Client: The target is a DUF6892 domain-containing protein: MFRDFNFKLLVIDKLMYQDKVIQPRFRIADVLHAKGATGDLWKYLYEQDLLYTVLEEARQYFTDLEITPDQLAAVDELTTDGGLEIYHQCSPFWDGEDDLFDVTSLDDLALLPNLRVIHGGDEAMMAAPGAEDILKARGIAVG

The starting antibody Fv is: VH: QVQLVQSGAEVKKPGASVKVSCKAFGYTDTSLRLHWVRQAPGQGLEWVGWIRPKTGATNYAQKFQGRVTMTRDTSISTAYMELSRLRSDDTAVYYCARNDDSGPGAIIWGQGTMVTVSS VL: DIQMTQSPSSVSASVGDRVTIACRASESIKIFLNWYQQRPGKAPQLLIYAASNLLSGVPSRFSGSGSGTDFTLTINSLQPEDFATYYCQQTFKMRWTFGGGTKLEIK

Backbone model:
């Protein structure tokens, strides 16, 4: 299905957090609370050396999340931005500065027949080889 | 631990270009964005843009689009910011800055490079 | 881009006073707010990151609070060395923006 986990996250952000088509939304805070995380979440993650990682609970949930062909066809835009909700559901304190969520393959564009624009997706977070040419060839605006 | 050291002050005439360097000393993660920020005399801080040294990818503030070019040479741990078609209101201290290892959002800064544009 | 509005633009206070500086973001930045101190002729120096975390070596009289859009920097028991300009900065989005600054003058 999806070959690039980080590409899938952009699609999930659009469908679950922006458009609210996929519900109920995943909330990492609820999952961690159920596992006994109380009080200061920053300290909890720091003590476990998890501040700079995709939390496994989120990785597993989003990896397993099924997105229907009709839902994929509804995706006409994506956004790349360090402040996306999906990123903080995966890594609550991610600050946007490293490559944790870089997209390194655009093979999954084939799953999105109606994608027309990627906001904030100039050279920034689309790190796939030849990304600019691939997007241009597909007629996808970047801005 | 990580230290950013910038090139020396520059005096330029209007219409010229300037290229400022920022060399990282100590362990550095080339996947981290390096930002450039300027400050005109008596004024606040103004973001110019960033470069990711690993890939060379860049993003510029709209005000500088078309006049600024950011590059890097990872073999010598050095990033560059070039500003063309200089005018007097480009007179400022130019800083490089990046995330450090202290925690999310913690930023270290270079010492700054004064660029003076005068006739 | 996220606009950062800082107030007041300047403040005069005496040694020993408590000073509070406000910073407001045009949209939620969660906790991703830094505070800097800048002395004349020096680069900005980070005091507080992620709204409330003091950088190692920063005196405990400095504290930060807030989340979402409204943030404060508080200096308890102002000292002569605290004469400086203070800036807030959002790090929520990769396109950084800064507050306009607050010049703290000690009487």
């Amino acid at each position: 299905m999806f070959r690039d986990f980080n590409f899938k996250l952009l699609v999930i952000d659009k469908l679950m957090y922006q458009d609210k088509v996929i519900q109920p939304r995943f909330r990492i805070a609820d999952v961690l609370h159920a596992k006994g995380a109380t009080g200061d979440l920053w300290k909890y993650l720091y003590e476990q050396d998890l501040l700079y990682t995709v939390l496994e609970e989120a990785r597993q949930y989003f990896t397993d999340l099924e997105i229907t062909p009709d839902q994929l066809a509804a995706v006409d835009e994506l956004t790349t931005d360090g402040g996306l909700e999906i990123y903080h559901q995966c890594s609550p304190f991610w600050d946007g500065e490293d490559d944790l969520f870089d997209v390194t393959s655009l093979d999954d564009l084939a799953l999105l027949p109606n994608l027309r624009v990627i906001h904030g997706g100039d050279e920034a977070m689309m790190a796939a080889p030849g990304a600019e040419d691939i997007l241009k060839a597909r007629g996808i605006a970047v801005g | 631990q990580v230290q950013l050291v910038q090139s020396g002050a520059e005096v330029k005439k209007p219409g010229a270009s300037v290229k400022v360097s920022c060399k990282a000393f100590g362990y550095t993660d080339t996947s981290l964005r390096l930002h450039w920020v300027r400050q005109a005399p008596g004024q606040g801080l103004e973001w110019v843009g960033w470069i990711r040294p690993k890939t060379g990818a860049t993003n510029y503030a709209q005000k500088f689009q078309g006049r600024v070019t950011m590059t890097r040479d990872t073999s010598i741990s050095t990033a560059y910011m070039e500003l063309s078609r200089l005018r007097s209101d480009d007179t400022a201290v130019y800083y490089c800055a990046r995330n450090d290892d202290s925690g999310p959002g913690a930023i270290i800064w270079g010492q700054g490079t004064m660029v003076t544009v005068s006739s | 881009d996220i606009q950062m509005t800082q107030s007041p633009s300047s403040v005069s206070a005496s040694v020993g006073d408590r000073v509070t500086i406000a910073c407001r973001a045009s949209e939620s930045i969660k906790i991703f707010l830094n505070w800097y101190q800048q002395r004349p002729g020096k680069a900005p120096q980070l005091l507080i990151y992620a709204a409330s975390n003091l950088l190692s070596g920063v005196p405990s009289r400095f504290s930060g609070s807030g989340s979402g859009t409204d943030f404060t920097l508080t200096i308890n028991s102002l000292q002569p060395e605290d004469f400086a300009t203070y800036y807030c900065q959002q790090t929520f989005k990769m396109r950084w923006t800064f507050g306009g600054g607050t010049k703290l003058e000690i009487k």

Consultant: All the structures and outcomes here are computed predictions, with no experimental test behind them.

Client: Numbering each chain sequentially, could VL K30->I give the binder a tighter hold on the target?

Consultant: No, the predicted hold is far looser. In CDR-L1, K30 forms a salt bridge with target E85 and a hydrogen bond with target H88. Isoleucine can make neither, which probably explains the loss, although the mutant cannot be placed reliably on the target. The starting design remains the parent sequence.

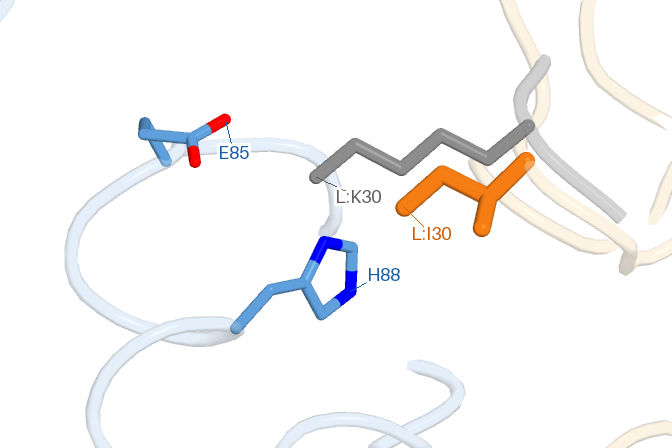
VL K30->I is overlaid on the parent's pose near target E85 and H88, with the old side chain gray, the new one orange and target residues blue. Only one of the repeated predictions is pictured each time, with dashes for its possible hydrogen bonds; some don't hold up in repeat predictions, and the text doesn't count them.

Client: Say what VL Y49->V does to the interaction with the target.

Consultant: It tightens the modelled interaction. At this framework position, tyrosine only grazes W42 in a target helix, whereas valine rests against it. VH L32 and N99 also gain contacts with target Y52, and VH P104 with target L51, while VL M94 leaves target G82. The smaller side chain may let the surrounding loops settle better. This mutant becomes the parent sequence.

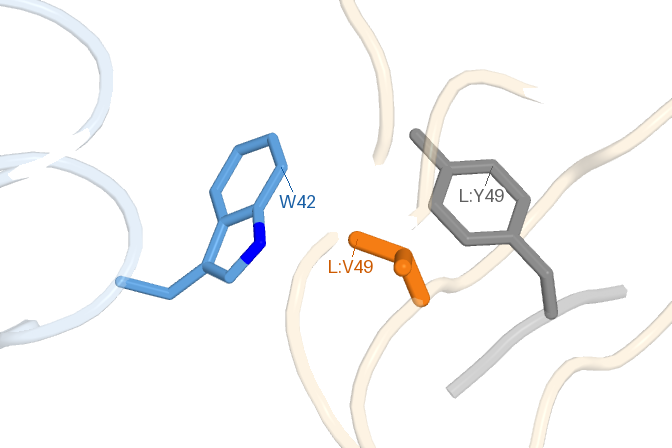
VL Y49->V is shown beside target W42.

Client: Characterise the effect of VH D100->L with VL F92->N on binding.

Consultant: Very unfavourable: predicted binding suffers badly. In CDR-H3, D100 only brushes target Y52, and leucine finds no lasting contact. In CDR-L3, F92 lies against target G83 and H88, while asparagine merely skims target G82 and G83. VH P104 also loses target D95. Either mutation could be responsible, and neither is kept.

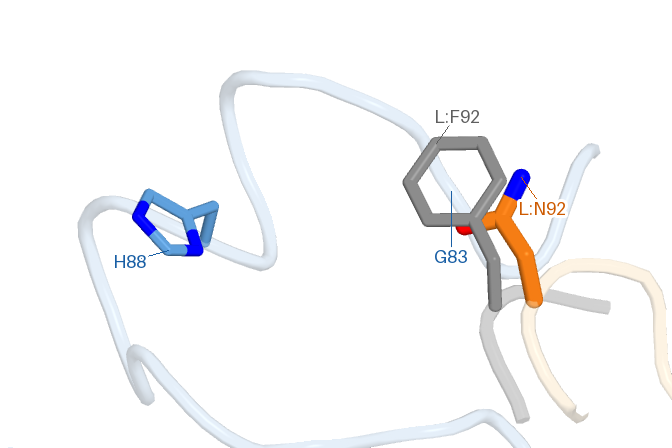
VL F92->N is shown with target G83 and H88.

Client: Should the mutant with VL I31->N and VL F92->Y be considered a downgrade from the parent sequence?

Consultant: No, it is predicted to be essentially a lateral move. Asparagine gives up most of the packing of VL I31 against target F93. Tyrosine keeps a ring against target H88 and hydrogen-bonds to the backbone of target G83. Elsewhere, the VH D100 backbone gains a hydrogen bond to target Y52, and VH W50 loses target E123. Gains and losses may cancel, and the parent sequence stays.

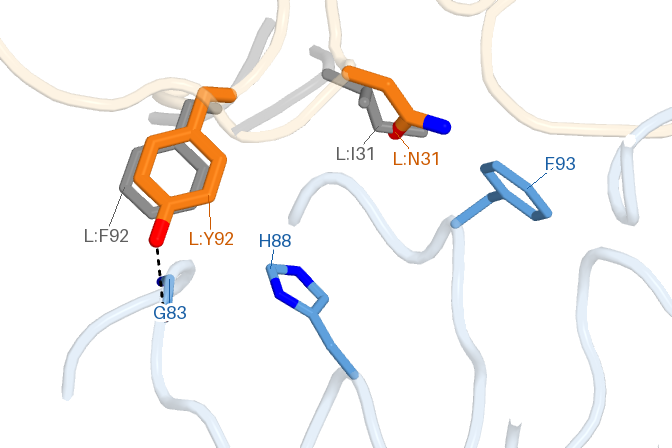
VL F92->Y and VL I31->N are shown with target G83, H88 and F93.

Client: Could VH R33->K together with VL K93->R tighten the hold?

Consultant: Yes, a tighter hold is predicted. In CDR-H1, lysine preserves arginine's hydrogen bonds to the target backbone at G96 and E97. In CDR-L3, K93 hardly reaches target D81 and G83, whereas arginine lies against D81 and forms a salt bridge. VL M94 regains target G82, though some VH contacts go, including the salt bridge from R52 to target D102. Arginine's longer reach may suit the acidic loop residue, but neither mutation can be credited alone. Both join the parent sequence.

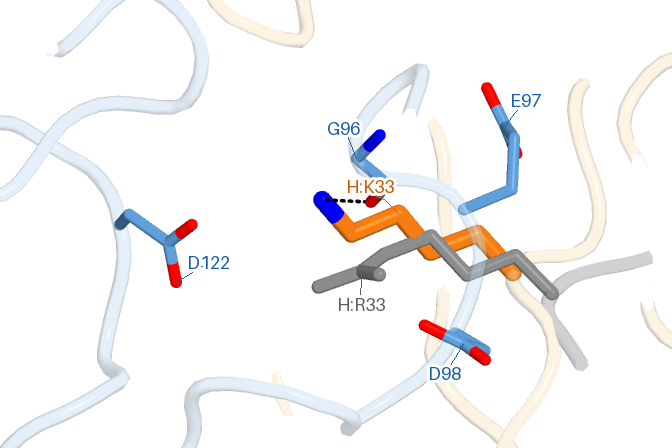
VH R33->K is shown with target G96, E97, D98 and D122.

Client: What does the reversion VL V49->Y do to the interaction?

Consultant: It loosens the computed interaction. Both residues sit against target W42 here, so that contact alone does not explain the preference. With tyrosine, VH N99 loses its hydrogen bond to target Y52, VH P104 leaves target D95, and VL A50 leaves target F93. The bulkier ring may shift the fit, and new contacts from VH R52 apparently do not compensate. Valine stays.

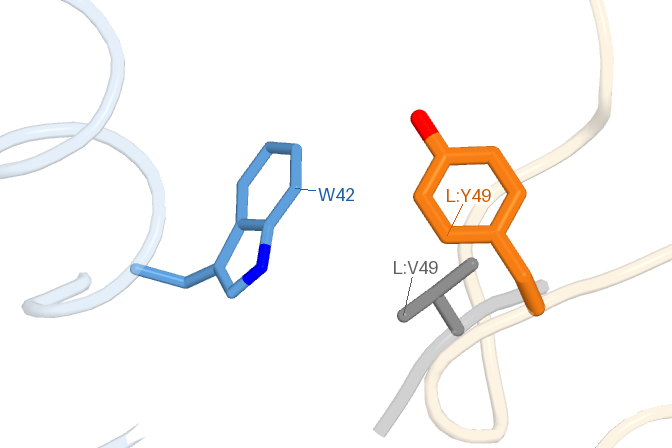
VL V49->Y is shown beside target W42.

Client: How would you characterise the effect of VH L32->G with VL F92->S?

Consultant: Neutral: predicted binding is about the same. Glycine gives up most of leucine's contact with target E97 and D98, and serine loses the ring's packing against target G83 and H88. Regained contacts, from VH R52 to target D102 and VH P104 to target F93, may compensate. The VL F92 ring thus seems dispensable here, so the earlier large loss may reflect VH D100->L or asparagine in particular. Neither mutation is carried forward.

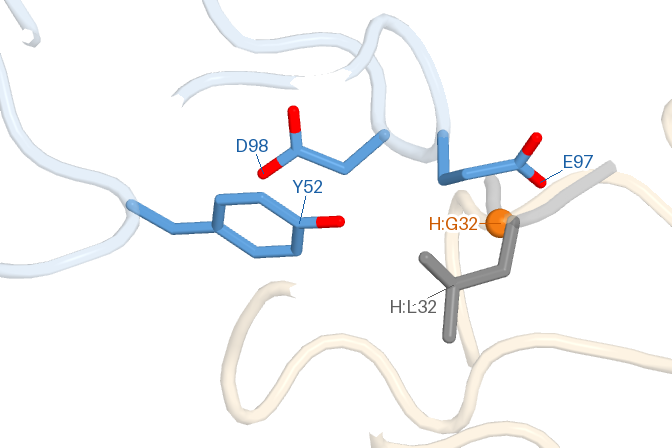
VH L32->G is shown with target Y52, E97 and D98.

Client: We would like to know whether VL F32->D is a downgrade from the parent sequence.

Consultant: Yes, a predicted downgrade. This CDR-L1 phenylalanine nestles against target H88 and F93, while aspartate makes no stable contact. Binder contacts with target Y52 and D95 are lost elsewhere too. A short, negative side chain is probably a poor match for aromatic rings on an already acidic surface. Phenylalanine stays.

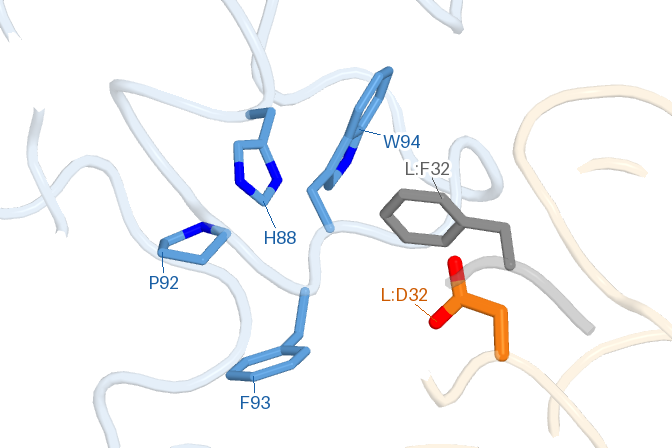
VL F32->D is shown with target H88, P92, F93 and W94.

Client: Could VH I107->K give the binder a firmer grip?

Consultant: Yes, the expected grip is firmer. Neither residue at this CDR-H3 position touches the target consistently, and the only gain is VH P104 meeting target F93. Added positive charge may complement the acidic target, or the loop may shift, but the contacts do not settle the cause. The mutation enters the parent sequence.

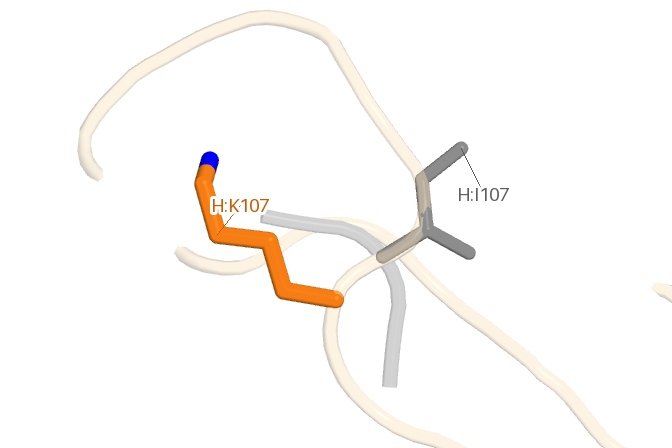
VH I107->K is shown with no target residue close enough to draw.

Client: Say what VH H35->K with VL M94->Y does to the interaction.

Consultant: Nothing notable; the modelled interaction holds. In CDR-H1, lysine replaces histidine's hydrogen bond and packing with a salt bridge to the same partner, target E97. In CDR-L3, methionine touches target G82, W94, G96 and D122, while tyrosine meets target D81, G82 and E123. VH K33 and R52 gain hydrogen bonds, but VH N99 loses those to target Y52 and D95. This looks like an even trade, and neither mutation is kept.

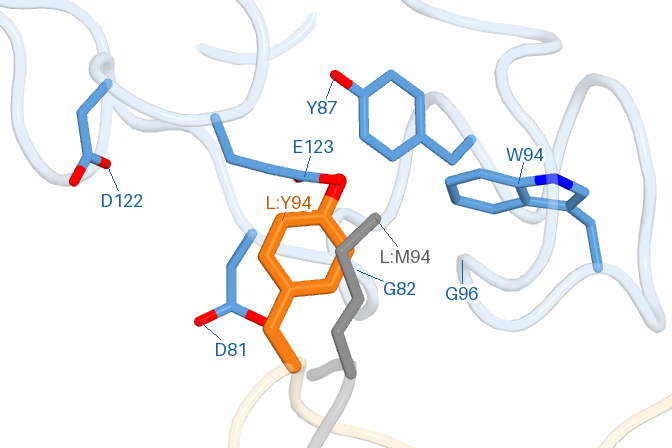
VL M94->Y is shown with target residues including D81, G82, W94, G96, D122 and E123.

Client: Characterise the effect of VH S31->H on binding.

Consultant: Neutral: computed binding is essentially unaltered. This CDR-H1 serine touches target D99, and the larger histidine reaches target D98 too. Extra contact without a new hydrogen bond or salt bridge may be worth little on this acidic loop. Serine stays.

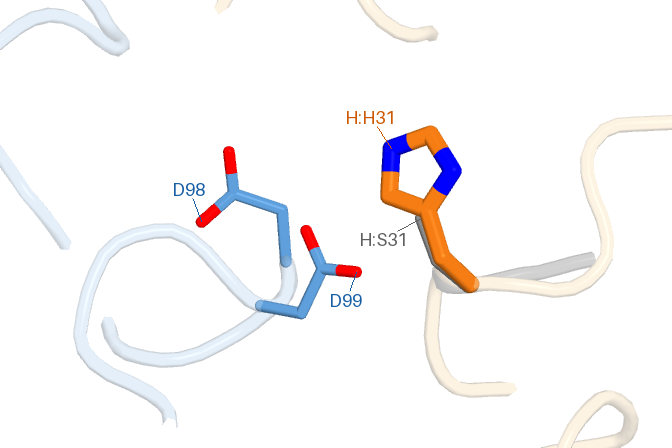
VH S31->H is shown with target D98 and D99.

Client: Should VH L32->F count as a downgrade?

Consultant: No, the prediction is a sideways move. Phenylalanine keeps leucine's contacts with target E97 and D98 and adds target Y52. Since glycine is also tolerated in a double mutant, size seems to matter little here. The parent sequence keeps leucine.

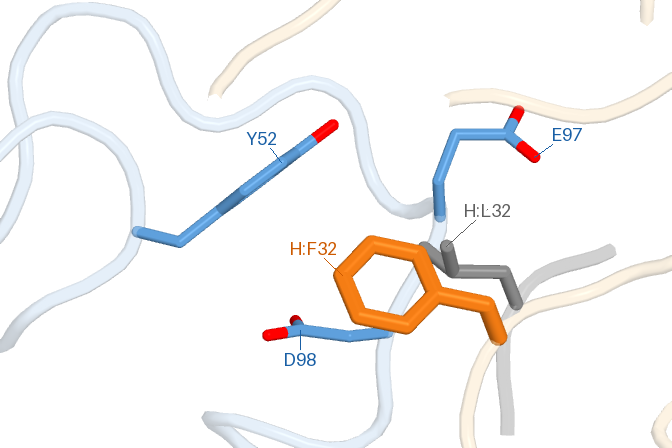
VH L32->F is shown with target Y52, E97 and D98.

Client: Could VH G103->A tighten the hold on the target?

Consultant: No, the predicted hold stays similar. Both residues at this CDR-H3 position only skim target L51 and Y52, so the added methyl group seems to fill no useful space. A salt bridge appears between VH K33 and target E123 without evident benefit. Glycine stays.

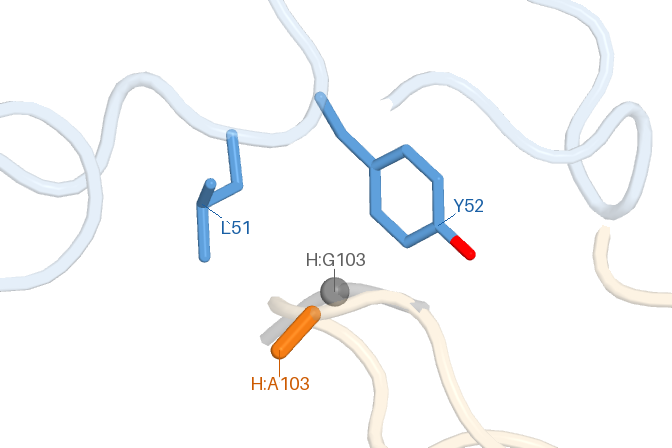
VH G103->A is shown with target L51 and Y52.

Client: What does VL M94->L do to the interaction?

Consultant: Nothing notable is predicted. Leucine retains methionine's contacts with target G82, G96 and D122 but misses target W94, and VL R93 slips off target D81. A similarly sized hydrophobic side chain appears to serve about as well. The parent sequence is unchanged.

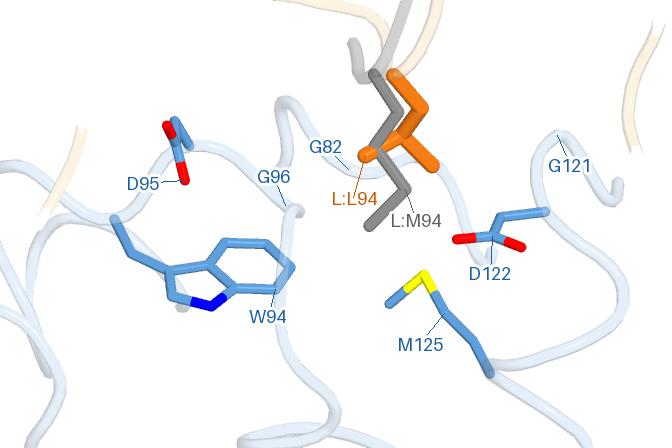
VL M94->L is shown with target residues including G82, W94, G96 and D122.

Client: Which design ranks best overall?

Consultant: The one carrying VH R33->K, VH I107->K, VL Y49->V and VL K93->R. It is predicted to bind far better than the start, with a confidently modelled interface: VH: QVQLVQSGAEVKKPGASVKVSCKAFGYTDTSLKLHWVRQAPGQGLEWVGWIRPKTGATNYAQKFQGRVTMTRDTSISTAYMELSRLRSDDTAVYYCARNDDSGPGAKIWGQGTMVTVSS VL: DIQMTQSPSSVSASVGDRVTIACRASESIKIFLNWYQQRPGKAPQLLIVAASNLLSGVPSRFSGSGSGTDFTLTINSLQPEDFATYYCQQTFRMRWTFGGGTKLEIK

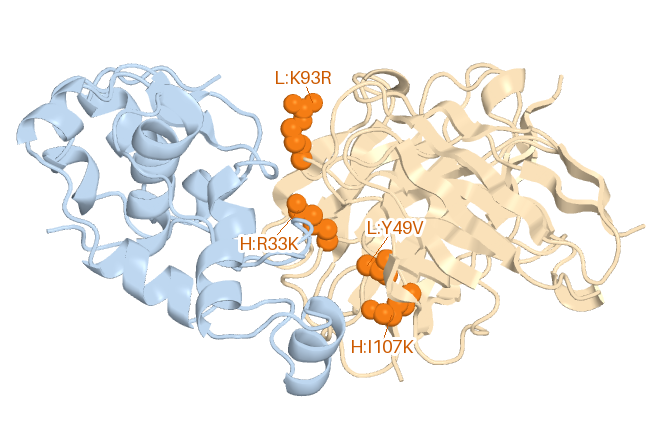
The whole final complex is shown with the target pale blue, the binder pale orange and side chains that differ from the start as orange spheres.

Client: What does this target want from a binder?

Consultant: The predictions favour positive and polar groups facing its acidic residues, and hydrophobic packing against its rings. The clearest preferences are lysine at VL 30 for target E85 and H88, phenylalanine at VL 32 for target H88 and F93, and compact valine at VL 49 beside target W42. They also favour lysine at VH 107, apparently indirectly, and VH K33 with VL R93 as a pair.

In the model, VH K33, H35, R52, K54 and N99 and VL W96 make polar bonds to the target loop from D95 to D99, while VH P104 lies against target W42, L51, Y52 and F93. Most of these binder positions are never varied, so their importance is inferred. VH 31, 32 and 103 and VL 94 tolerate the replacements tried. The predictions argue against isoleucine at VL 30, aspartate at VL 32, tyrosine at VL 49, and combining VH D100->L with VL F92->N.